Client: The target is a NIF system FeS cluster assembly NifU C-terminal domain-containing protein from Microbacterium.

Target sequence: MQMMSSLIAEVDAALGGLRTALEAGGYGLSVDDVQPDGTVQLAVTAGSEACEECVMPDDMLVLMAERAISERGLALGGVQLRKDWPGK

Starting antibody Fv, numbered sequentially along each chain: VH: EVQLLESGGGLVQPGGSLRLSCAASGFTLSNAYIGWVRQAPGKGLEWVSSIWFKFRLIYYADSVKGRFTISRDNSKNTLYLQMNSLRAEDTAVYYCAKPESKRASYYFDYWGQGTLVTVSS VL: DIQMTQSPSSLSASVGDRVTITCRASQYTRYLLNWYQQKPGKAPKLLIYSNSNLQSGVPSRFSGSGSGTDFTLTISSLQPEDFATYYCQQFDVLQLTFGQGTKVEIK

The two are predicted to dock like this:
């Protein structure tokens, strides 16, 4: 549906600041999906320079994402976080 | 062992400037969430500013935003607080503080001894 | 802007007493809450992190509970070294807020 594609793009834009912070730390952030119930699915990926012990904690990532989405005026459900990096 | 040592406090007139230092040892400053907390004489604790350099995240309390700048020198493993346009209500003991480690909630379990800033005519 | 209100602002108690200190956030956040002890002339010391987790080296007579907007620090049997000022502190994504403090004095 065209509206869901547009919503993913708006969520992605809302997360620009968080993505920039994570990239400085060696991580990537992408929006996998926004579910019909408003749940946002995020993926965090680690580059070879990422420090596992320095990774932003999951609950902090979720809270930062929810804050950014809310500040953009998007009334969505929760955030689900998926971490995608090898051997760790 | 983690140690934090503040310095640079003193007497300054209203409108003046002062730079505080927090010398850190026992950890790499670039990987830490660390900040400044102040306490006016006889009063409670007030968070001032924090930095998480790894993620380029810097935040200030509304009461100091635009007047104070948090920064650091990685070669000296030292955190700074540049305080400009000082006011009487900035009079306080200033602590630098950090969480112990790699875990989620940000709480301050390492504190320096504090350095006193007095803003008075 | 989250404001933290502690109750009481001071109390007098005897060694062996059960002491309860409460902290209320001005609005619901779901963020976890921390507790600190401070003695005169000293830096604060962390007691409880993330609502109910006891910091290493802190005696088990200290406990924390609560969620949402209402949080409690309990000292089950007050000891002479527990006379101090106690602060709650909430973390709200990169910002921190302390309560105004609760002074626990000897009766």
């Amino acid at each position: 549906m065209q509206m869901m594609s547009s919503l993913i793009a708006e969520v992605d834009a809302a997360l620009g600041g968080l993505r920039t912070a994570l990239e400085a730390g060696g991580y990537g952030l992408s929006v996998d999906d926004v579910q019909p119930d408003g749940t946002v699915q995020l993926a965090v990926t680690a580059g070879s320079e990422a420090c596992e012990e320095c990774v932003m904690p999951d609950d902090m990532l979720v809270l930062m994402a929810e804050r950014a989405i809310s500040e953009r005026g998007l009334a969505l459900g929760g955030v689900q976080l998926r971490k995608d990096w090898p051997g760790k | 062992e983690v140690q934090l040592l503040e310095s640079g406090g003193g007497l300054v007139q209203p409108g003046g400037s002062l730079r505080l230092s927090c010398a850190a040892s026992g950890f790499t400053l670039s990987n830490a969430y660390i900040g400044w907390v102040r306490q006016a004489p006889g009063k409670g604790l007030e968070w001032v500013s924090s930095i998480w350099f790894k993620f380029r995240l810097i935040y200030y309390a509304d009461s100091v935003k635009g007047r104070f700048t948090i920064s650091r020198d990685n070669s000296k493993n030292t955190l700074y607080l540049q305080m400009n346009s000082l006011r009487a209500e900035d009079t306080a003991v200033y602590y630098c503080a950090k969480p112990e480690s790699k875990r989620a909630s940000y709480y301050f379990d390492y504190w320096g001894q504090g350095t006193l800033v007095t803003v008075s005519s | 802007d989250i404001q933290m209100t502690q109750s009481p602002s001071s109390l007098s108690a005897s060694v062996g007493d059960r002491v309860t200190i409460t902290c209320r956030a001005s609005q619901y956040t779901r963020y976890l809450l921390n507790w600190y002890q401070q003695k005169p002339g000293k830096a604060p010391k962390l007691l409880i992190y993330s609502n109910s987790n006891l910091q290493s080296g802190v005696p088990s007579r200290f406990s924390g509970s609560g969620s949402g907007t209402d949080f409690t620090l309990t000292i089950s049997s007050l000891q002479p070294e527990d006379f101090a000022t106690y602060y709650c502190q909430q973390f709200d994504v990169l910002q921190l807020t302390f309560g105004q403090g609760t002074k626990v004095e000897i009766k």

Consultant: Every structure and outcome here is a computed prediction of binding, not a measurement.

Client: What does VH R56K+L57I do?

Consultant: It is predicted to weaken binding, so the starting design remains the parent. Both CDR-H2 edits are conservative, keeping a positive charge and an aliphatic side chain. Neither design docks convincingly, so contacts cannot explain the difference.

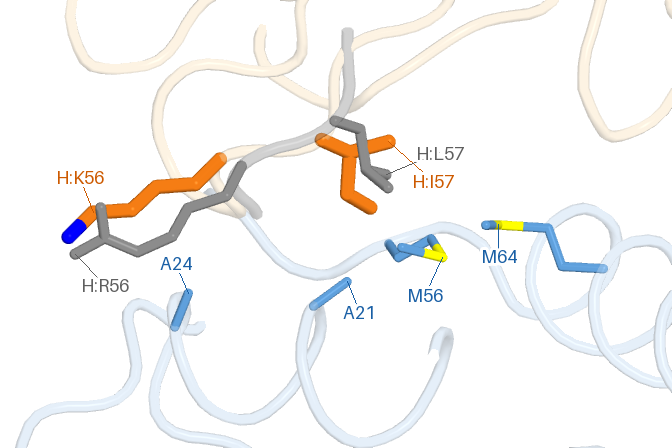
VH R56K+L57I near target Ala21, Ala24, Met56 and Met64, with old side chains gray, new ones orange and target residues blue. Throughout, dashed lines are the polar contacts of just the one model drawn; some don't hold up in repeat predictions, and the text doesn't count them.

Client: And VH F55G?

Consultant: Predicted affinity falls, and the parent stays. Glycine removes an aromatic ring and may loosen CDR-H2, but both placements are too uncertain to identify a lost contact.

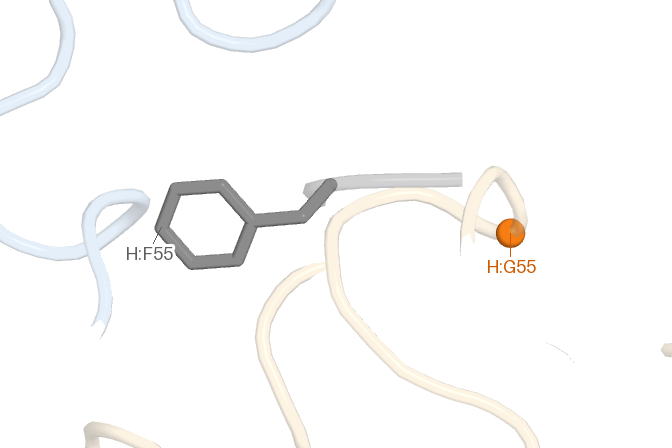
VH F55G, with the old binder overlaid on the new pose and no target residue close enough to draw.

Client: How about VH L57Y+A104G?

Consultant: This mutant is predicted to bind more weakly and is dropped. It adds bulk to CDR-H2 and flexibility to CDR-H3, but without a reliable binding mode I cannot blame either edit.

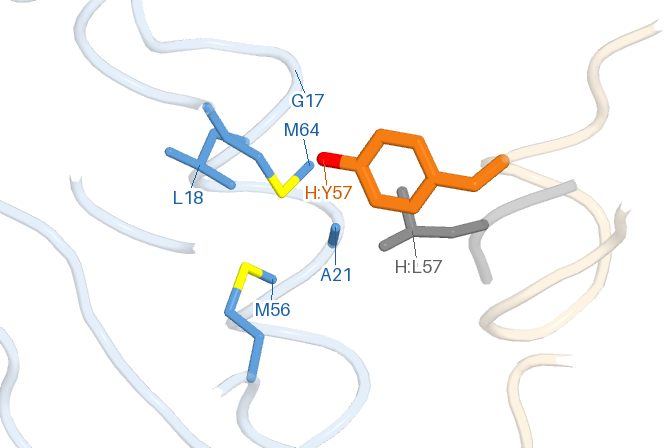
VH L57Y beside target Gly17, Leu18, Ala21, Met56 and Met64.

Client: What happens with VL D92M+V93L?

Consultant: The pair is predicted to be deleterious, leaving the parent unchanged. CDR-L3 loses a negative charge and becomes more hydrophobic. Docking remains uncertain, so the cause is unclear.

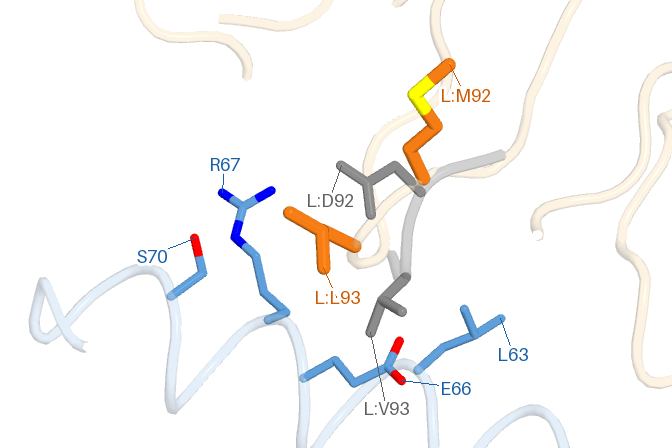
VL D92M+V93L near target Leu63, Glu66, Arg67 and Ser70, with the old binder overlaid on the new pose.

Client: And VH Y106L?

Consultant: It is predicted to be beneficial, and this mutant becomes the parent. The tyrosine version has no dependable placement, whereas the Fv now docks with VH Leu106, in CDR-H3, against target Met60. A smaller, nonpolar side chain may fit this hydrophobic spot more easily.

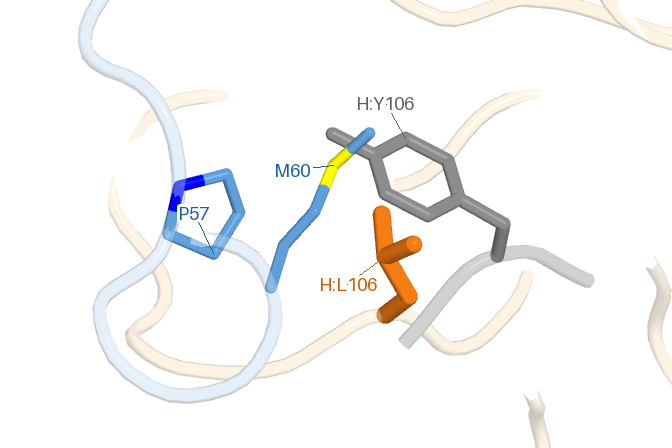
VH Y106L beside target Pro57 and Met60.

Client: What about VH F55Y+VL L94F?

Consultant: Together they are expected to enhance affinity, and both carry forward. VH Phe55 lies against target Ala21, Leu22, Gly25, Tyr27, Cys54 and Met56. Tyrosine keeps this packing, apart from Tyr27, and adds hydrogen bonds to the backbone of target Cys54 and Met56.

In CDR-L3, VL Leu94 only grazes target Arg67, while the larger phenylalanine rests on target Met64. VL Val93 also gains contact with that arginine. Polar anchoring and fuller hydrophobic packing could each help, but I cannot divide the credit.

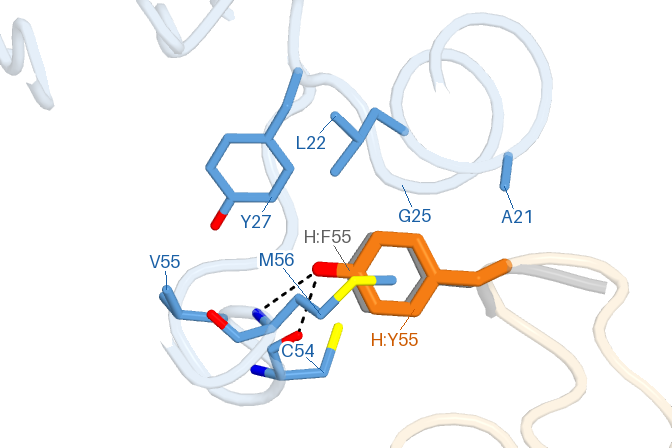
VH F55Y among target Ala21, Leu22, Gly25, Tyr27, Cys54 and Met56.

Client: How does VH K54V+VL V93P fare?

Consultant: Predicted affinity rises, making this the new parent. VH Lys54 reaches target Gly25, Cys51 and Cys54, while valine keeps only the Cys54 contact. At VL position 93, valine meets target Leu63 and Arg67, and proline sits on Met60 and Leu63 of the same helix. Removing a charge from a largely nonpolar patch may help, as may stiffening CDR-L3, though neither edit is tested alone.

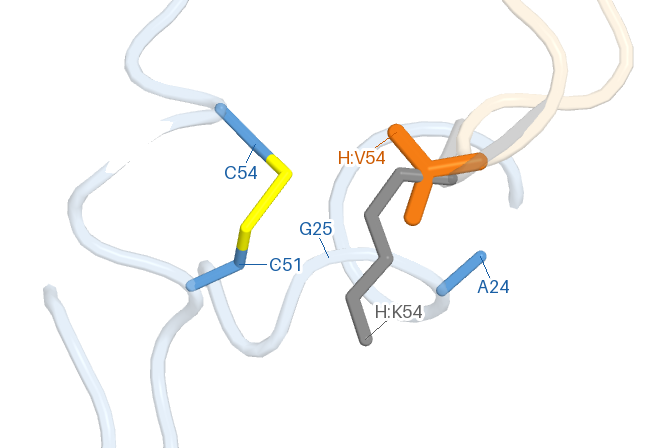
VH K54V near target Ala24, Gly25, Cys51 and Cys54.

Client: What does VH L57Y do on this parent?

Consultant: It is predicted to weaken binding, so leucine stays. Both side chains contact target Met64, which VL Pro93 now reaches too. Those contacts do not explain the decline, though the larger, more polar ring may suit the methionine less well.

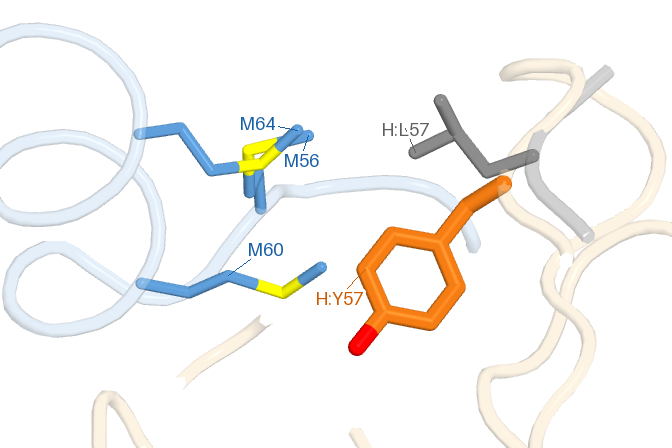
VH L57Y beside target Met56, Met60 and Met64.

Client: And VH R103L+VL F94G?

Consultant: The combination is expected to reduce affinity and is not kept. VH position 103 only brushes target Pro57 with either side chain. In this parent, VL Phe94 covers target Met64 and Arg67, whereas glycine makes no lasting contact. VH Ser105 also loses its hydrogen bond to target Asp59.

In exchange, VL Asp92 forms a salt bridge with target Arg67, and VL Pro93 reaches target Met64. Losing the ring is a plausible cause, though the VH edit may contribute.

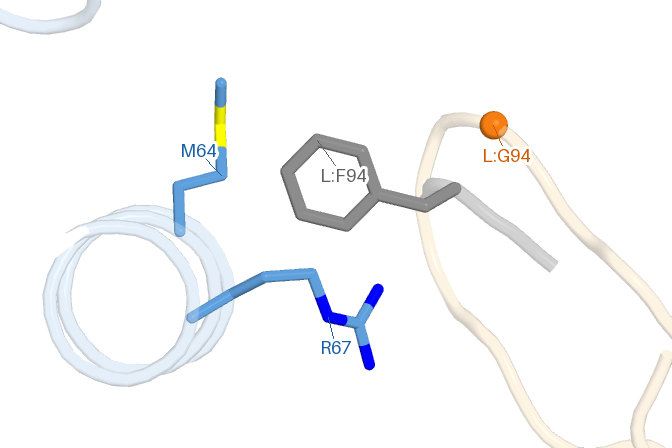
VL F94G beside target Met64 and Arg67.

Client: What about VH Y55L+VL P93F?

Consultant: This mutant is predicted to bind far more weakly, so the parent stands. In the parent, VH Tyr55 packs between the target's Ala21 helix and Cys54 loop, hydrogen bonding to the Cys54 backbone, while VL Pro93 rests on target Met60 and Leu63. With both replaced, no credible docking remains. Leucine cannot make that side-chain bond and phenylalanine may crowd the helix, so either could be responsible.

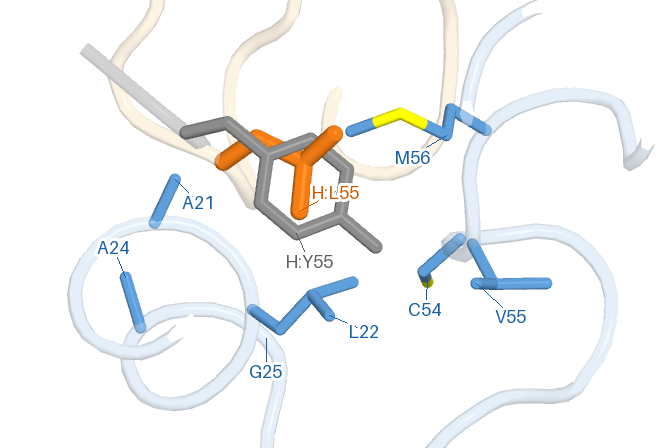
VH Y55L near target Ala21, Leu22, Gly25, Cys54 and Met56.

Client: How about VH L57V+VL F91I?

Consultant: Predicted affinity falls, and neither edit is retained. VH Leu57 reaches target Met64, but the shorter valine has no consistent partner. VL Phe91 skims target Leu63, and isoleucine is similarly peripheral, near target Asp59 and Leu63. The lost methionine contact is the clearer suspect, although this pair cannot prove it.

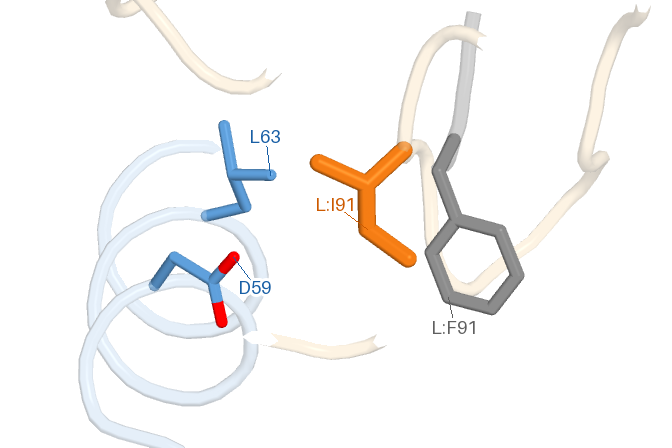
VL F91I beside target Asp59 and Leu63.

Client: And VH Y55L by itself?

Consultant: It is predicted to be strongly deleterious, so tyrosine stays. Leucine keeps target Ala21 and Met56 and picks up Ala24, but loses Leu22, Gly25, Cys54 and the backbone hydrogen bond. A new salt bridge between VL Asp92 and target Arg67 does not compensate. With this edit isolated, I infer that hydrophobicity alone is insufficient here, and that tyrosine's flat ring, its hydroxyl or both matter.

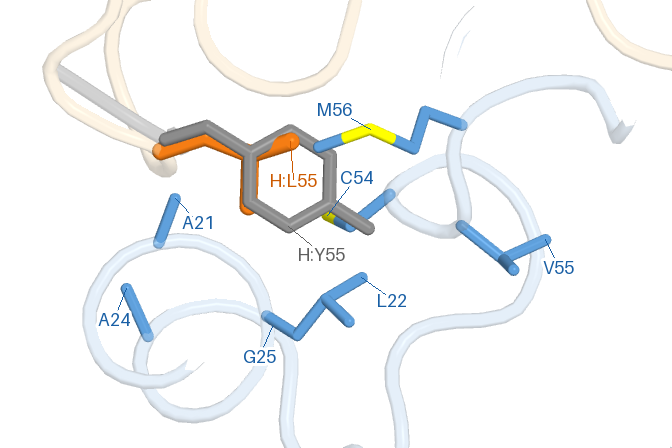
VH Y55L among target Ala21, Leu22, Ala24, Gly25, Cys54 and Met56.

Client: What happens with VH T28D+Y55K?

Consultant: Predicted affinity falls sharply, and the parent is kept. VH Thr28, in CDR-H1, lightly touches target Glu53, where an aspartate could be repelled. Lysine puts a charge in the mostly nonpolar site that VH Tyr55 fills. The mutant has no trustworthy placement, which fits a need for tyrosine without separating the edits.

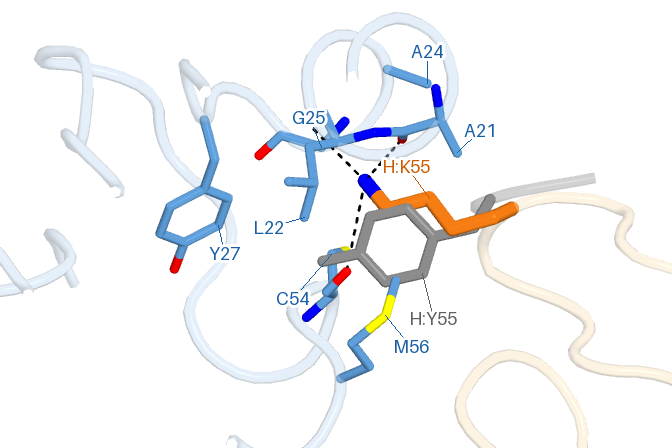
VH Y55K near target Ala21, Leu22, Gly25, Tyr27, Cys54 and Met56.

Client: And VH R56L+VL D92I?

Consultant: The pair is expected to reduce affinity greatly and is discarded. VH position 56 has no stable target contact before or after. VL Asp92 sits loosely by target Leu63 and Arg67, and isoleucine loses even that. VL Pro93 comes off target Met60, while VH Val54 gains target Ala24 and VH Lys102 forms a salt bridge with target Glu52.

The direct contacts hardly account for so large a drop. The edits may alter loop shape or charge balance enough to shift the Fv.

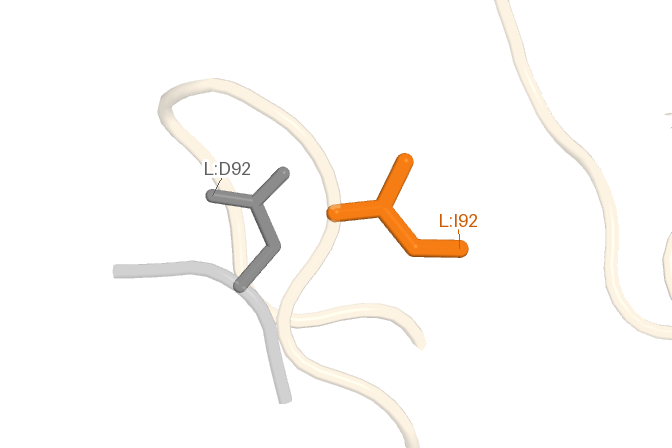
VL D92I, with the old binder overlaid on the new pose and no target residue close enough to draw.

Client: What does VH S101Y do?

Consultant: It is predicted to be neutral, so the parent stays. Serine and tyrosine both make only glancing contact with target Glu53, suggesting that this CDR-H3 position has room to spare. VH Ser105 loses its hydrogen bond to target Asp59 with no evident net cost.

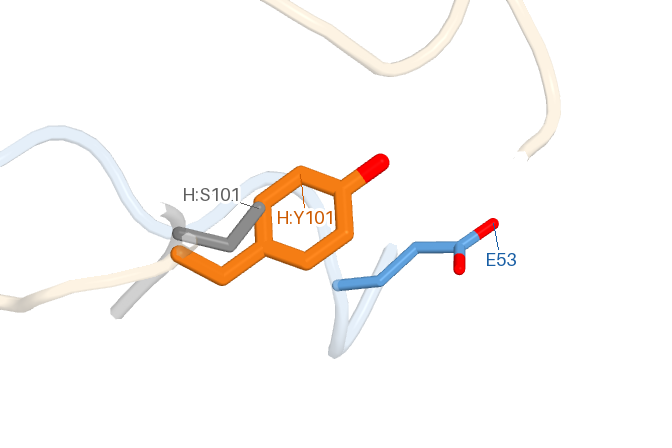
VH S101Y beside target Glu53.

Client: Which design is best overall?

Consultant: The one carrying VH K54V+F55Y+Y106L and VL V93P+L94F. It is predicted to bind far more tightly than the starting design, with moderate confidence in the modelled interface.

Its sequence: VH: EVQLLESGGGLVQPGGSLRLSCAASGFTLSNAYIGWVRQAPGKGLEWVSSIWFVYRLIYYADSVKGRFTISRDNSKNTLYLQMNSLRAEDTAVYYCAKPESKRASLYFDYWGQGTLVTVSS VL: DIQMTQSPSSLSASVGDRVTITCRASQYTRYLLNWYQQKPGKAPKLLIYSNSNLQSGVPSRFSGSGSGTDFTLTISSLQPEDFATYYCQQFDPFQLTFGQGTKVEIK

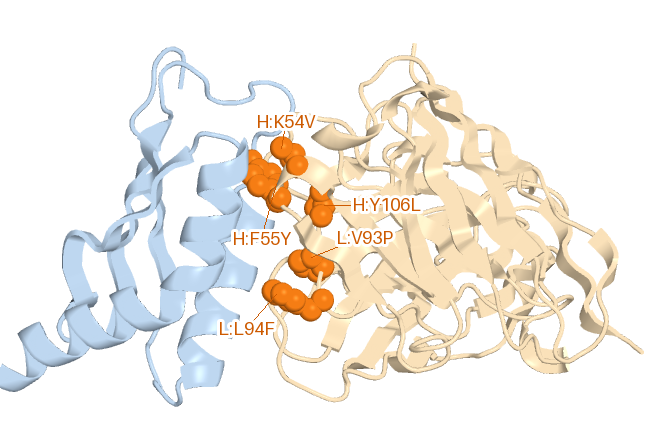
The whole final complex, with the target pale blue, the binder pale orange and side chains that differ from the start as orange spheres.

Client: So what does this target want from a binder?

Consultant: The predictions favor hydrophobic coverage with well-placed polar anchors. The best-supported choice is VH Tyr55, an aromatic hydrogen-bond donor between the target's Ala21 helix and Cys54 loop. VH Trp52 and Val54 pack against that loop too. Compact VH Leu106 lies on target Pro57 in this design, and VH Leu57 has the reach for target Met64. VH Tyr33, VL Pro93 and VL Phe94 add nonpolar cover across target Met60, Leu63 and Met64.

Around this core, VH Asn31 hydrogen bonds to target Glu53, the VH Ala104 backbone bonds to that of target Asp58 and Asp59, and VL Arg30 pairs with target Glu66. These residues are never varied alone, so their importance is inferred.

The predictions argue against leucine at VH 55 and tyrosine at VH 57. Less certainly, because the edits come in pairs, they disfavor lysine at VH 55, glycine at VL 94 and hydrophobic replacements for VL Asp92. They also discourage trading core packing for a salt bridge, since every mutant that gains one is still predicted to bind more weakly.